Nanobody variants against an XRE-family transcriptional regulator

The target is a Streptosporangiaceae transcriptional regulator with an XRE-family helix-turn-helix domain, possibly just one domain of it: MTTRQVVAPGRLNQNPKAVRRQRLIAGLSQKALAEKAGVSANHMCNIERGHRSASVEMLHRIATALECDIEGLLAE

The starting nanobody is: DVQLVESGGGLVQPGGSLRLSCAASESFFSGKSAAWYRQGPGEQRELVAVIISSGRTYYADSVKGRFTISRDNAKNMVYLLMSNLRPEDTAVYYCNRNEQPPWGQGTQVTVSS

Co-folded model of the target and the binder:
């Protein structure tokens, strides 16, 4: 079993704190957002904790589920 | 009244290159993210690339390393430089801001030998 680093290769696509903030604004639990966006609950947790970089396609689905602009979820 | 006009598509052989352009009326992209999408035959429209207001770029895994999104804010233009094109890149390409209306007519890219 491979121990994973918190930091993704190069940089994360997402801003983890922004993802969490937009989820809380939408009033969704991590599980509810994961279900609505079609991602696993484990992936959702890792995205918000910054343990893995989310693909831009996955972030697009998350933004759609949150009804927010993807720019608000992307790293600056 | 906002209009989006995509151009630059065409028929190209595998391995070829194309540069797509997106002209927006008014300040549609000013201070906002911009993106390219594509829709292949019988497929759902998918995100290809994003450029955010700071100028940072993000790409779908299928095009990373081959496509480059850029913008010219003074001209309200967004571009997609496509290199090393493959048959699976065949689609109608659209520019937009977070899938919000309006949509342009798109520009057809066909990659075939």

Numbering runs sequentially along each chain, without an antibody scheme. All structures and effects on binding are computed estimates, untested by experiment.

The site spans the target's C-terminal helices and loops, with Arg11 and Asn13 alongside. The binder's Ser33 in CDR1 hydrogen-bonds to target Asp69 and Glu71. In CDR2, Ser53 also bonds to that glutamate, Ile52 rests against it, and Tyr58 covers target Asn13, Val56 and Leu74. Framework Leu47 lies against target Val56 and His60, while CDR3 reaches target His60, Cys68 and Asp69. This design is the initial baseline, and each variant is built on and compared with the best so far.

The binder with Ile52Thr and Asn98Asp is predicted to bind about as avidly as the baseline, which stays. Thr52 still touches target Glu71, but Asp98 loses the asparagine's contacts with target Cys68 and Asp69. The pose shifts, and new hydrogen bonds, including binder Tyr37 to target His60, may compensate.

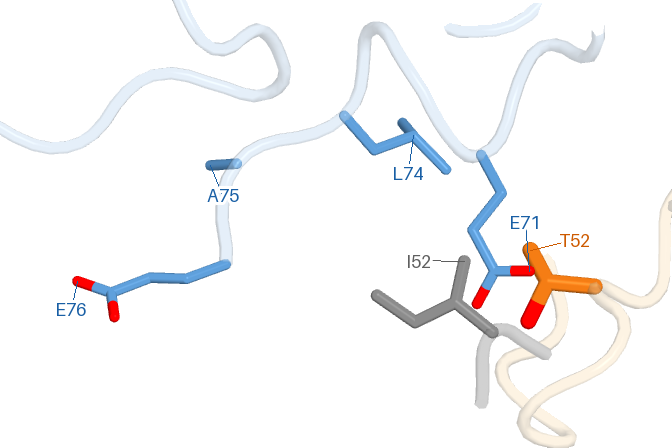
Ile52Thr near target Glu71 and Leu74, with the old side chain gray, the new one orange and target residues blue. Each close-up shows one of several predicted models, with close polar atoms joined by dashes; the text counts only contacts that most of the models share.

In silico, Arg56Ser should not alter affinity appreciably, and it is not kept. The CDR2 arginine lies against target Glu76 and Arg11, whereas serine only grazes Glu76. Relief from two neighboring positive charges may offset the lost packing.

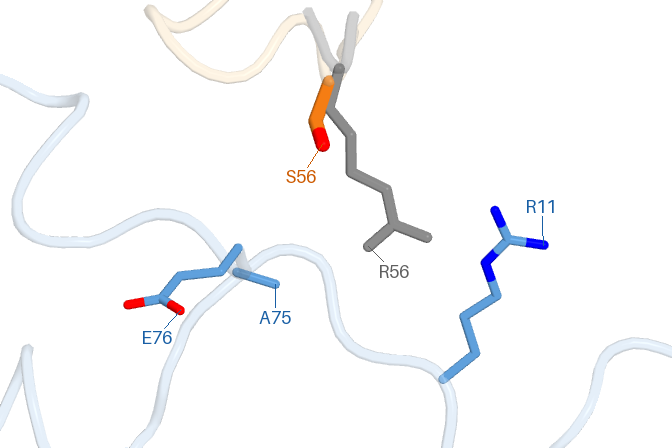
Arg56Ser with target Arg11, Ala75 and Glu76.

Swapping in Ser33Arg, Ile52Asp and Ser53Asn is expected to leave a far weaker binder, so the baseline stands. No reliable pose emerges. All three original residues meet target Glu71, and crowding there or an aspartate facing the glutamate could be responsible.

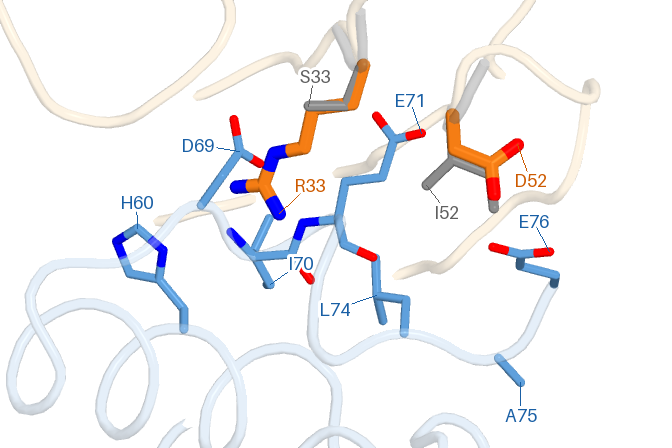
Ser33Arg and Ile52Asp laid onto the earlier pose, near target Asp69 and Glu71.

The binder with Tyr58Asp should, by prediction, bind about as avidly as the baseline, and does not replace it. The tyrosine's contacts with target Asn13, Leu74 and the Ala75 backbone disappear. In a shifted pose, aspartate instead hydrogen-bonds to the backbone of target Val56 and Glu57, so the ring seems dispensable.

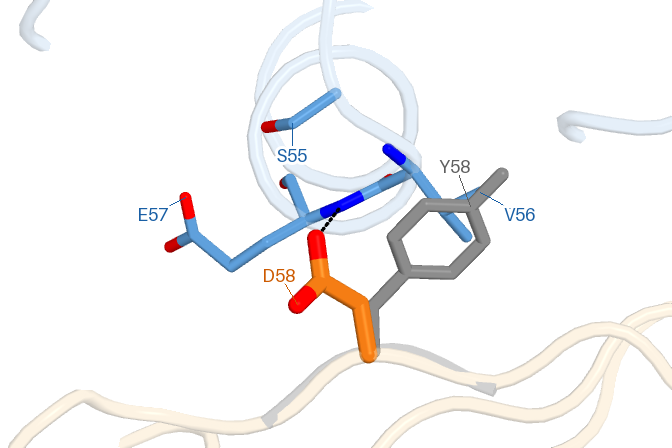
Tyr58Asp near target Ser55, Val56 and Glu57, with the old binder laid onto the new pose.

In silico, Tyr59Leu should leave affinity much as it is, and it is set aside. Either side chain at this CDR2 position only brushes target Val56, so there is probably little to gain or lose.

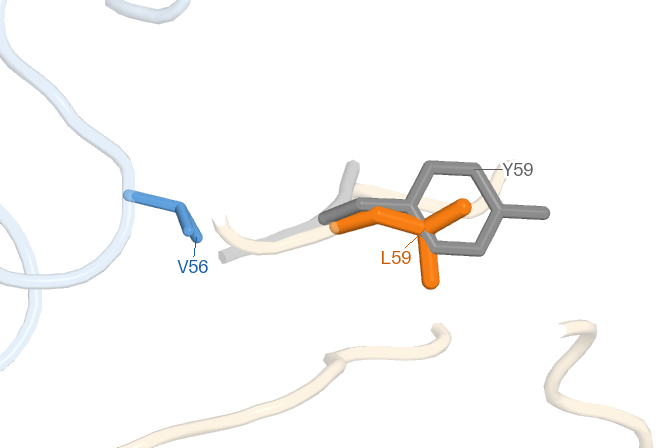
Tyr59Leu beside target Val56.

Swapping in Tyr58Asn and Glu99Leu is predicted to give a roughly equal binder, and the baseline is retained. Of the tyrosine's partners, Asn58 keeps only target Val56. Leu99 gives up the hydrogen bond to target His60 but lies against His60 and Thr64, bonding to the latter through its own backbone. The pose shifts, and these trades may cancel.

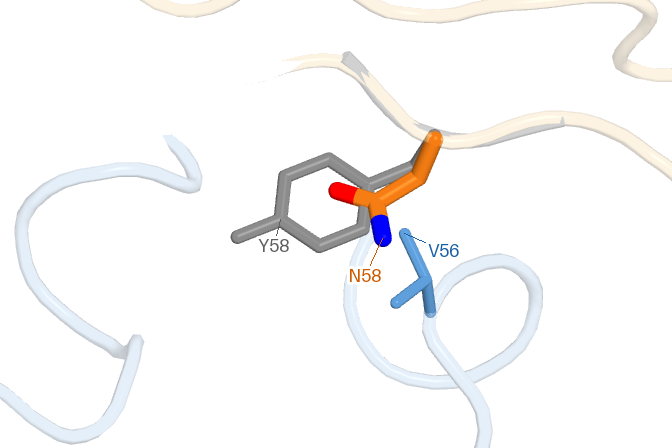
Tyr58Asn beside target Val56, with the old binder laid onto the new pose.

The binder with Arg56Lys and Thr57Lys is expected to bind about as avidly as the baseline, and neither change is kept. Lys56 still touches target Glu76 but no longer Arg11, and binder position 57 has no lasting contact either way. Binder Val50 now meets target Ile70, without evident benefit.

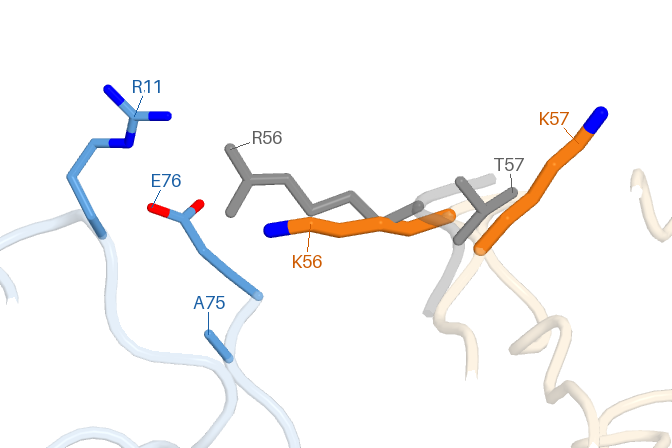
Arg56Lys and Thr57Lys with target Arg11, Ala75 and Glu76.

In silico, Ser33Asn, Ser53Asn and Tyr58Asp should lower affinity sharply, so they are dropped. The complex cannot be placed with confidence. Since Tyr58Asp alone is tolerated, suspicion falls on replacing the serines, whose small size may be needed to bond closely with target Asp69 and Glu71.

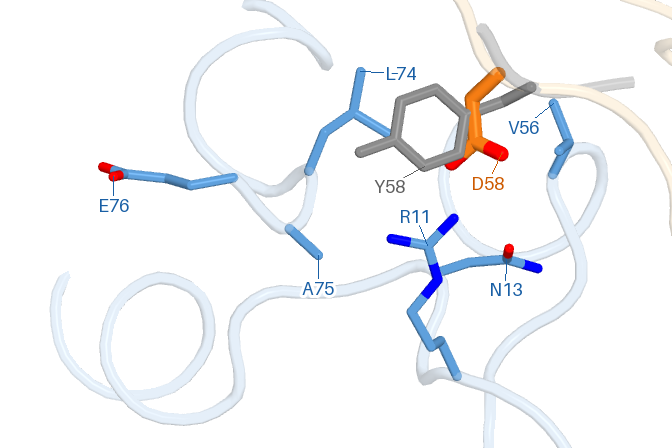
Tyr58Asp with target Asn13, Val56, Leu74 and Ala75.

Swapping in Val50Gln is predicted to leave a much weaker binder, and valine stays. This CDR2 residue only lightly touches target Val56 and Leu74, yet glutamine yields no dependable pose. A longer, polar side chain probably fits badly beside that hydrophobic patch.

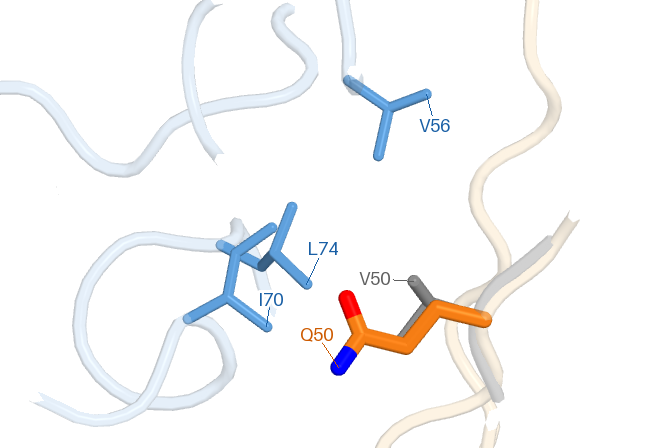
Val50Gln laid onto the earlier pose, near target Val56, Ile70 and Leu74.

The binder with Asn98Ala, Glu99Leu and Pro101Gly is predicted to bind more avidly, and it becomes the baseline. Ala98 trades a hydrogen bond to the target's Cys68 backbone for nonpolar contact with Ile70. Leu99 moves from target His60 to Asp69, and binder position 101 makes no steady contact before or after. Removing a negative charge near an acidic surface may help, but Glu99Leu has already appeared in a neutral pair, and no single change can take the credit.

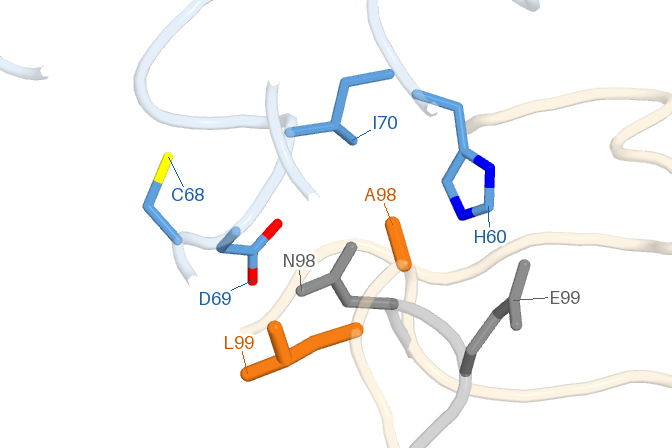
Asn98Ala and Glu99Leu with target His60, Cys68, Asp69 and Ile70.

In silico, Lys32His, Ser33Ala and Ile52Leu should lower affinity, and they are not adopted. His32 skims target Glu71 as lysine does, and Leu52 keeps the isoleucine's contact there. Ala33 retains its backbone bond to Glu71 but lacks the hydroxyl that also bonds to it in this baseline, a plausible though unisolated cause.

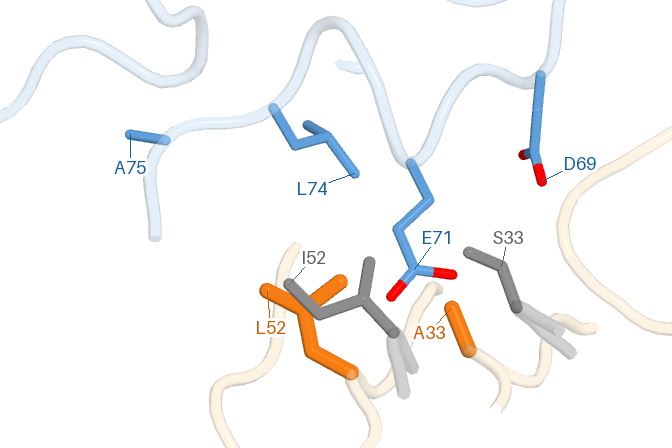
Ile52Leu and Ser33Ala near target Asp69, Glu71 and Leu74.

Swapping in Ile52Tyr and Arg56Ile is expected to leave a far weaker binder, so the baseline holds. There is no trustworthy pose to inspect. Tyrosine may be too bulky against target Glu71, and isoleucine cannot make the side-chain hydrogen bond that binder Arg56 now has with the target's Glu76 backbone.

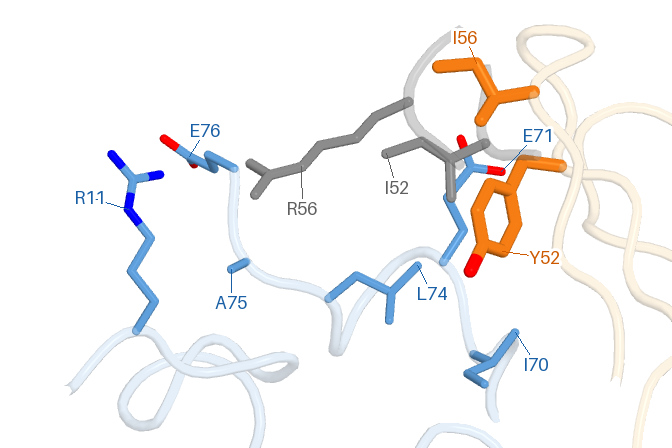
Ile52Tyr and Arg56Ile with target Arg11, Glu71, Leu74 and Glu76.

The binder with Arg56Tyr, Tyr59Phe and Ala98Lys is predicted to bind less avidly than the baseline and is discarded. Tyr56 loses the bond to target Glu76, and Lys98 loses the contact with target Ile70; either could matter. Phe59 remains at the fringe of target Val56.

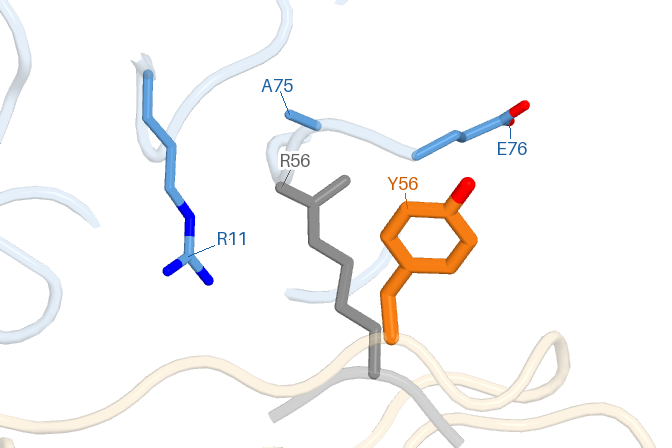
Arg56Tyr with target Arg11, Ala75 and Glu76.

In silico, Arg56Tyr with Tyr58Ile should lower affinity greatly, and neither is kept. No convincing pose forms. Both original residues bond to the backbone of the target's tail, at Glu76 and Ala75 respectively. Losing both bonds may be costly, or the new side chains may fit poorly.

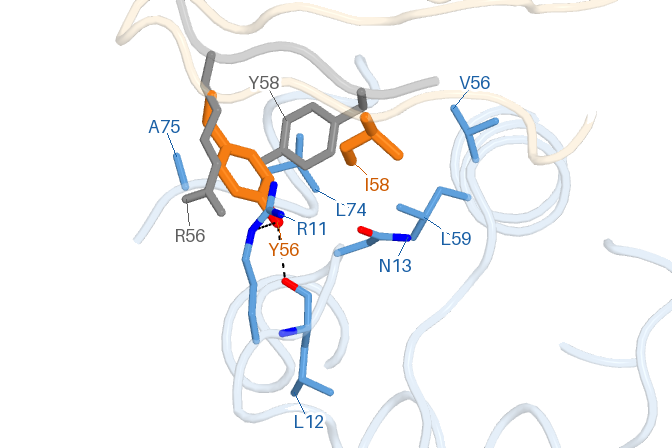
Tyr58Ile and Arg56Tyr near target Arg11, Asn13, Val56, Leu74 and Ala75.

Swapping in Tyr58Leu is predicted to leave a stronger binder, which becomes the baseline. Leucine gives up the hydrogen bond to target Ala75 but stays against target Val56 and Leu74, a good chemical match. The pose shifts: binder Ile52 reaches target Leu74, the binder's Ser33 backbone bonds to target Asp69, and binder Arg56 releases target Glu76. Better hydrophobic fit appears to outweigh the lost bonds to the tail.

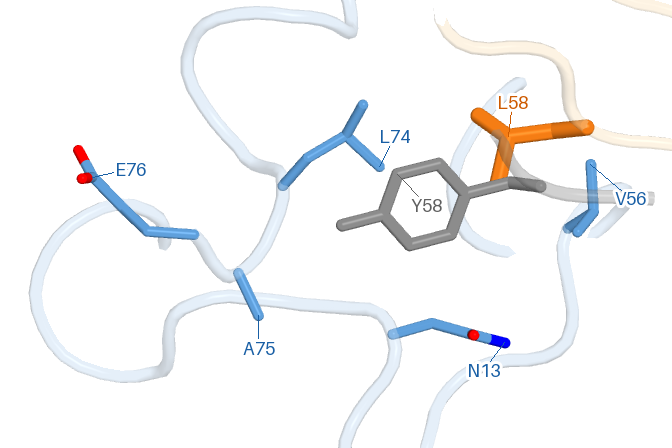
Tyr58Leu with target Asn13, Val56, Leu74 and Ala75.

The binder with Ser33Arg, Tyr59Ile and Leu99Arg is expected to bind far less avidly, so the baseline is unchanged. It docks differently. Arg33 abandons the serine's bonds to target Asp69 for the Glu71 backbone and Glu76, Arg99 leaves target His60 for a salt bridge with Glu71, and Ile59 has no steady contact. The salt bridge apparently cannot make up for the original arrangement.

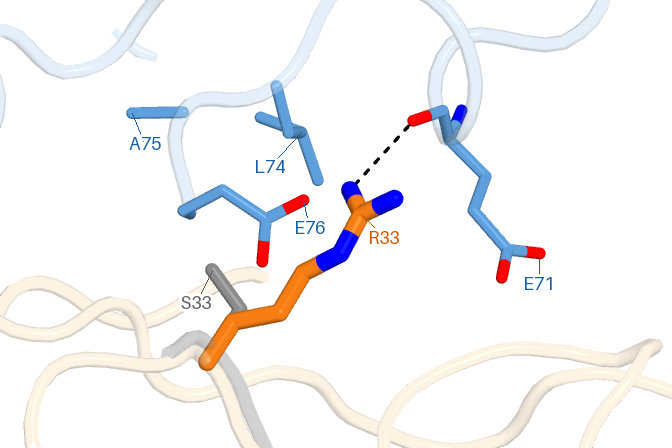
Ser33Arg near target Glu71 and Glu76, with the old binder laid onto the new pose.

In silico, Tyr59Arg with Gln100Pro should raise affinity, and both are carried forward. Arg59 only brushes target Val56, and Pro100 loses the glutamine's contact with target Thr64, so their own contacts do not explain the gain. However, the binder's Ala98 backbone now bonds to target His60, and binder Leu99 settles against target Glu67 and Cys68. Proline may shape CDR3 favorably, while arginine may suit the acidic surroundings.

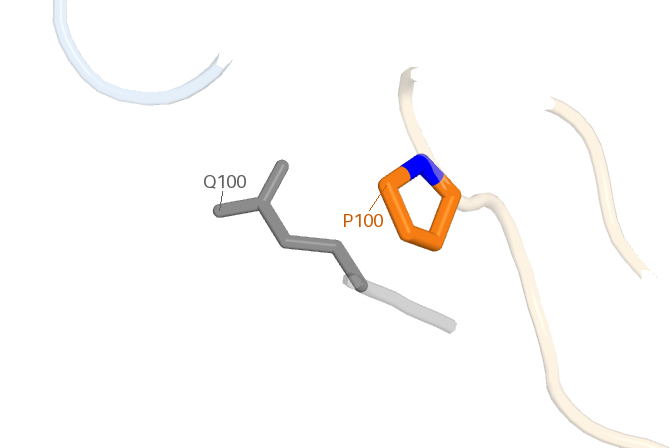
Gln100Pro with the old binder laid onto the new pose and no target residue close enough to draw.

Swapping in Ile52Leu, Leu58Tyr and Leu99Tyr is predicted to leave a much weaker binder, and the baseline stays. Leu52 keeps target Glu71 and Leu74, Tyr58 regains the bond to the target's Ala75 backbone, and Tyr99 adds target Asp69 to Glu67 and Cys68. These contacts do not explain the drop, although the variant does undo the favorable Tyr58Leu.

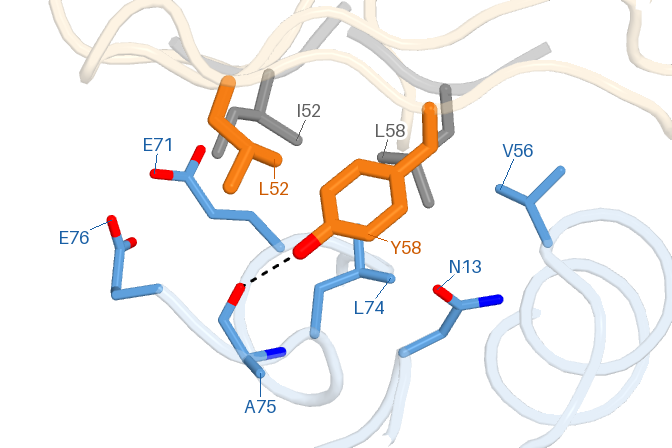
Leu58Tyr and Ile52Leu with target Asn13, Val56, Glu71, Leu74 and Ala75.

The best design carries Tyr58Leu, Tyr59Arg, Asn98Ala, Glu99Leu, Gln100Pro and Pro101Gly. It has a confidently modeled interface and is predicted to bind far better than the start: DVQLVESGGGLVQPGGSLRLSCAASESFFSGKSAAWYRQGPGEQRELVAVIISSGRTLRADSVKGRFTISRDNAKNMVYLLMSNLRPEDTAVYYCNRALPGPWGQGTQVTVSS

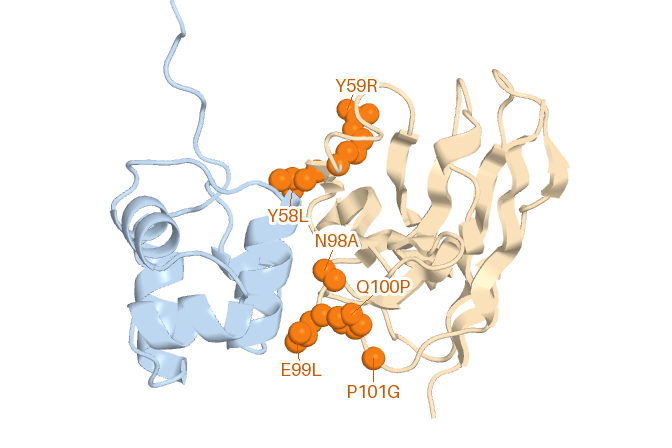
The final complex, target pale blue and binder pale orange, with side chains that differ from the start as orange spheres.

For this target, the predictions favor small hydrogen-bonding residues facing the acids and aliphatic ones covering the hydrophobic patch. Binder Ser33 and Ser53 bond to target Asp69 and Glu71, and every variant replacing either fares worse, though always alongside other changes. Binder Leu47, Ile52 and Leu58 together cover target Val56 and Leu74, with leucine the best residue tried at 58 and valine preferred to glutamine at 50. Target His60 takes hydrogen bonds from binder Tyr37 and the Ala98 backbone, and the favored CDR3 stretch, Ala98, Leu99, Pro100 and Gly101, sets its leucine against target Glu67 and Cys68.

Binder position 59 seems permissive, and 56 accepts serine or lysine in the starting design, although later variants with tyrosine or isoleucine there do poorly. The predictions argue against bulk at 33, 50 or 52, and against assuming that an extra hydrogen bond or salt bridge is worth more than a good fit.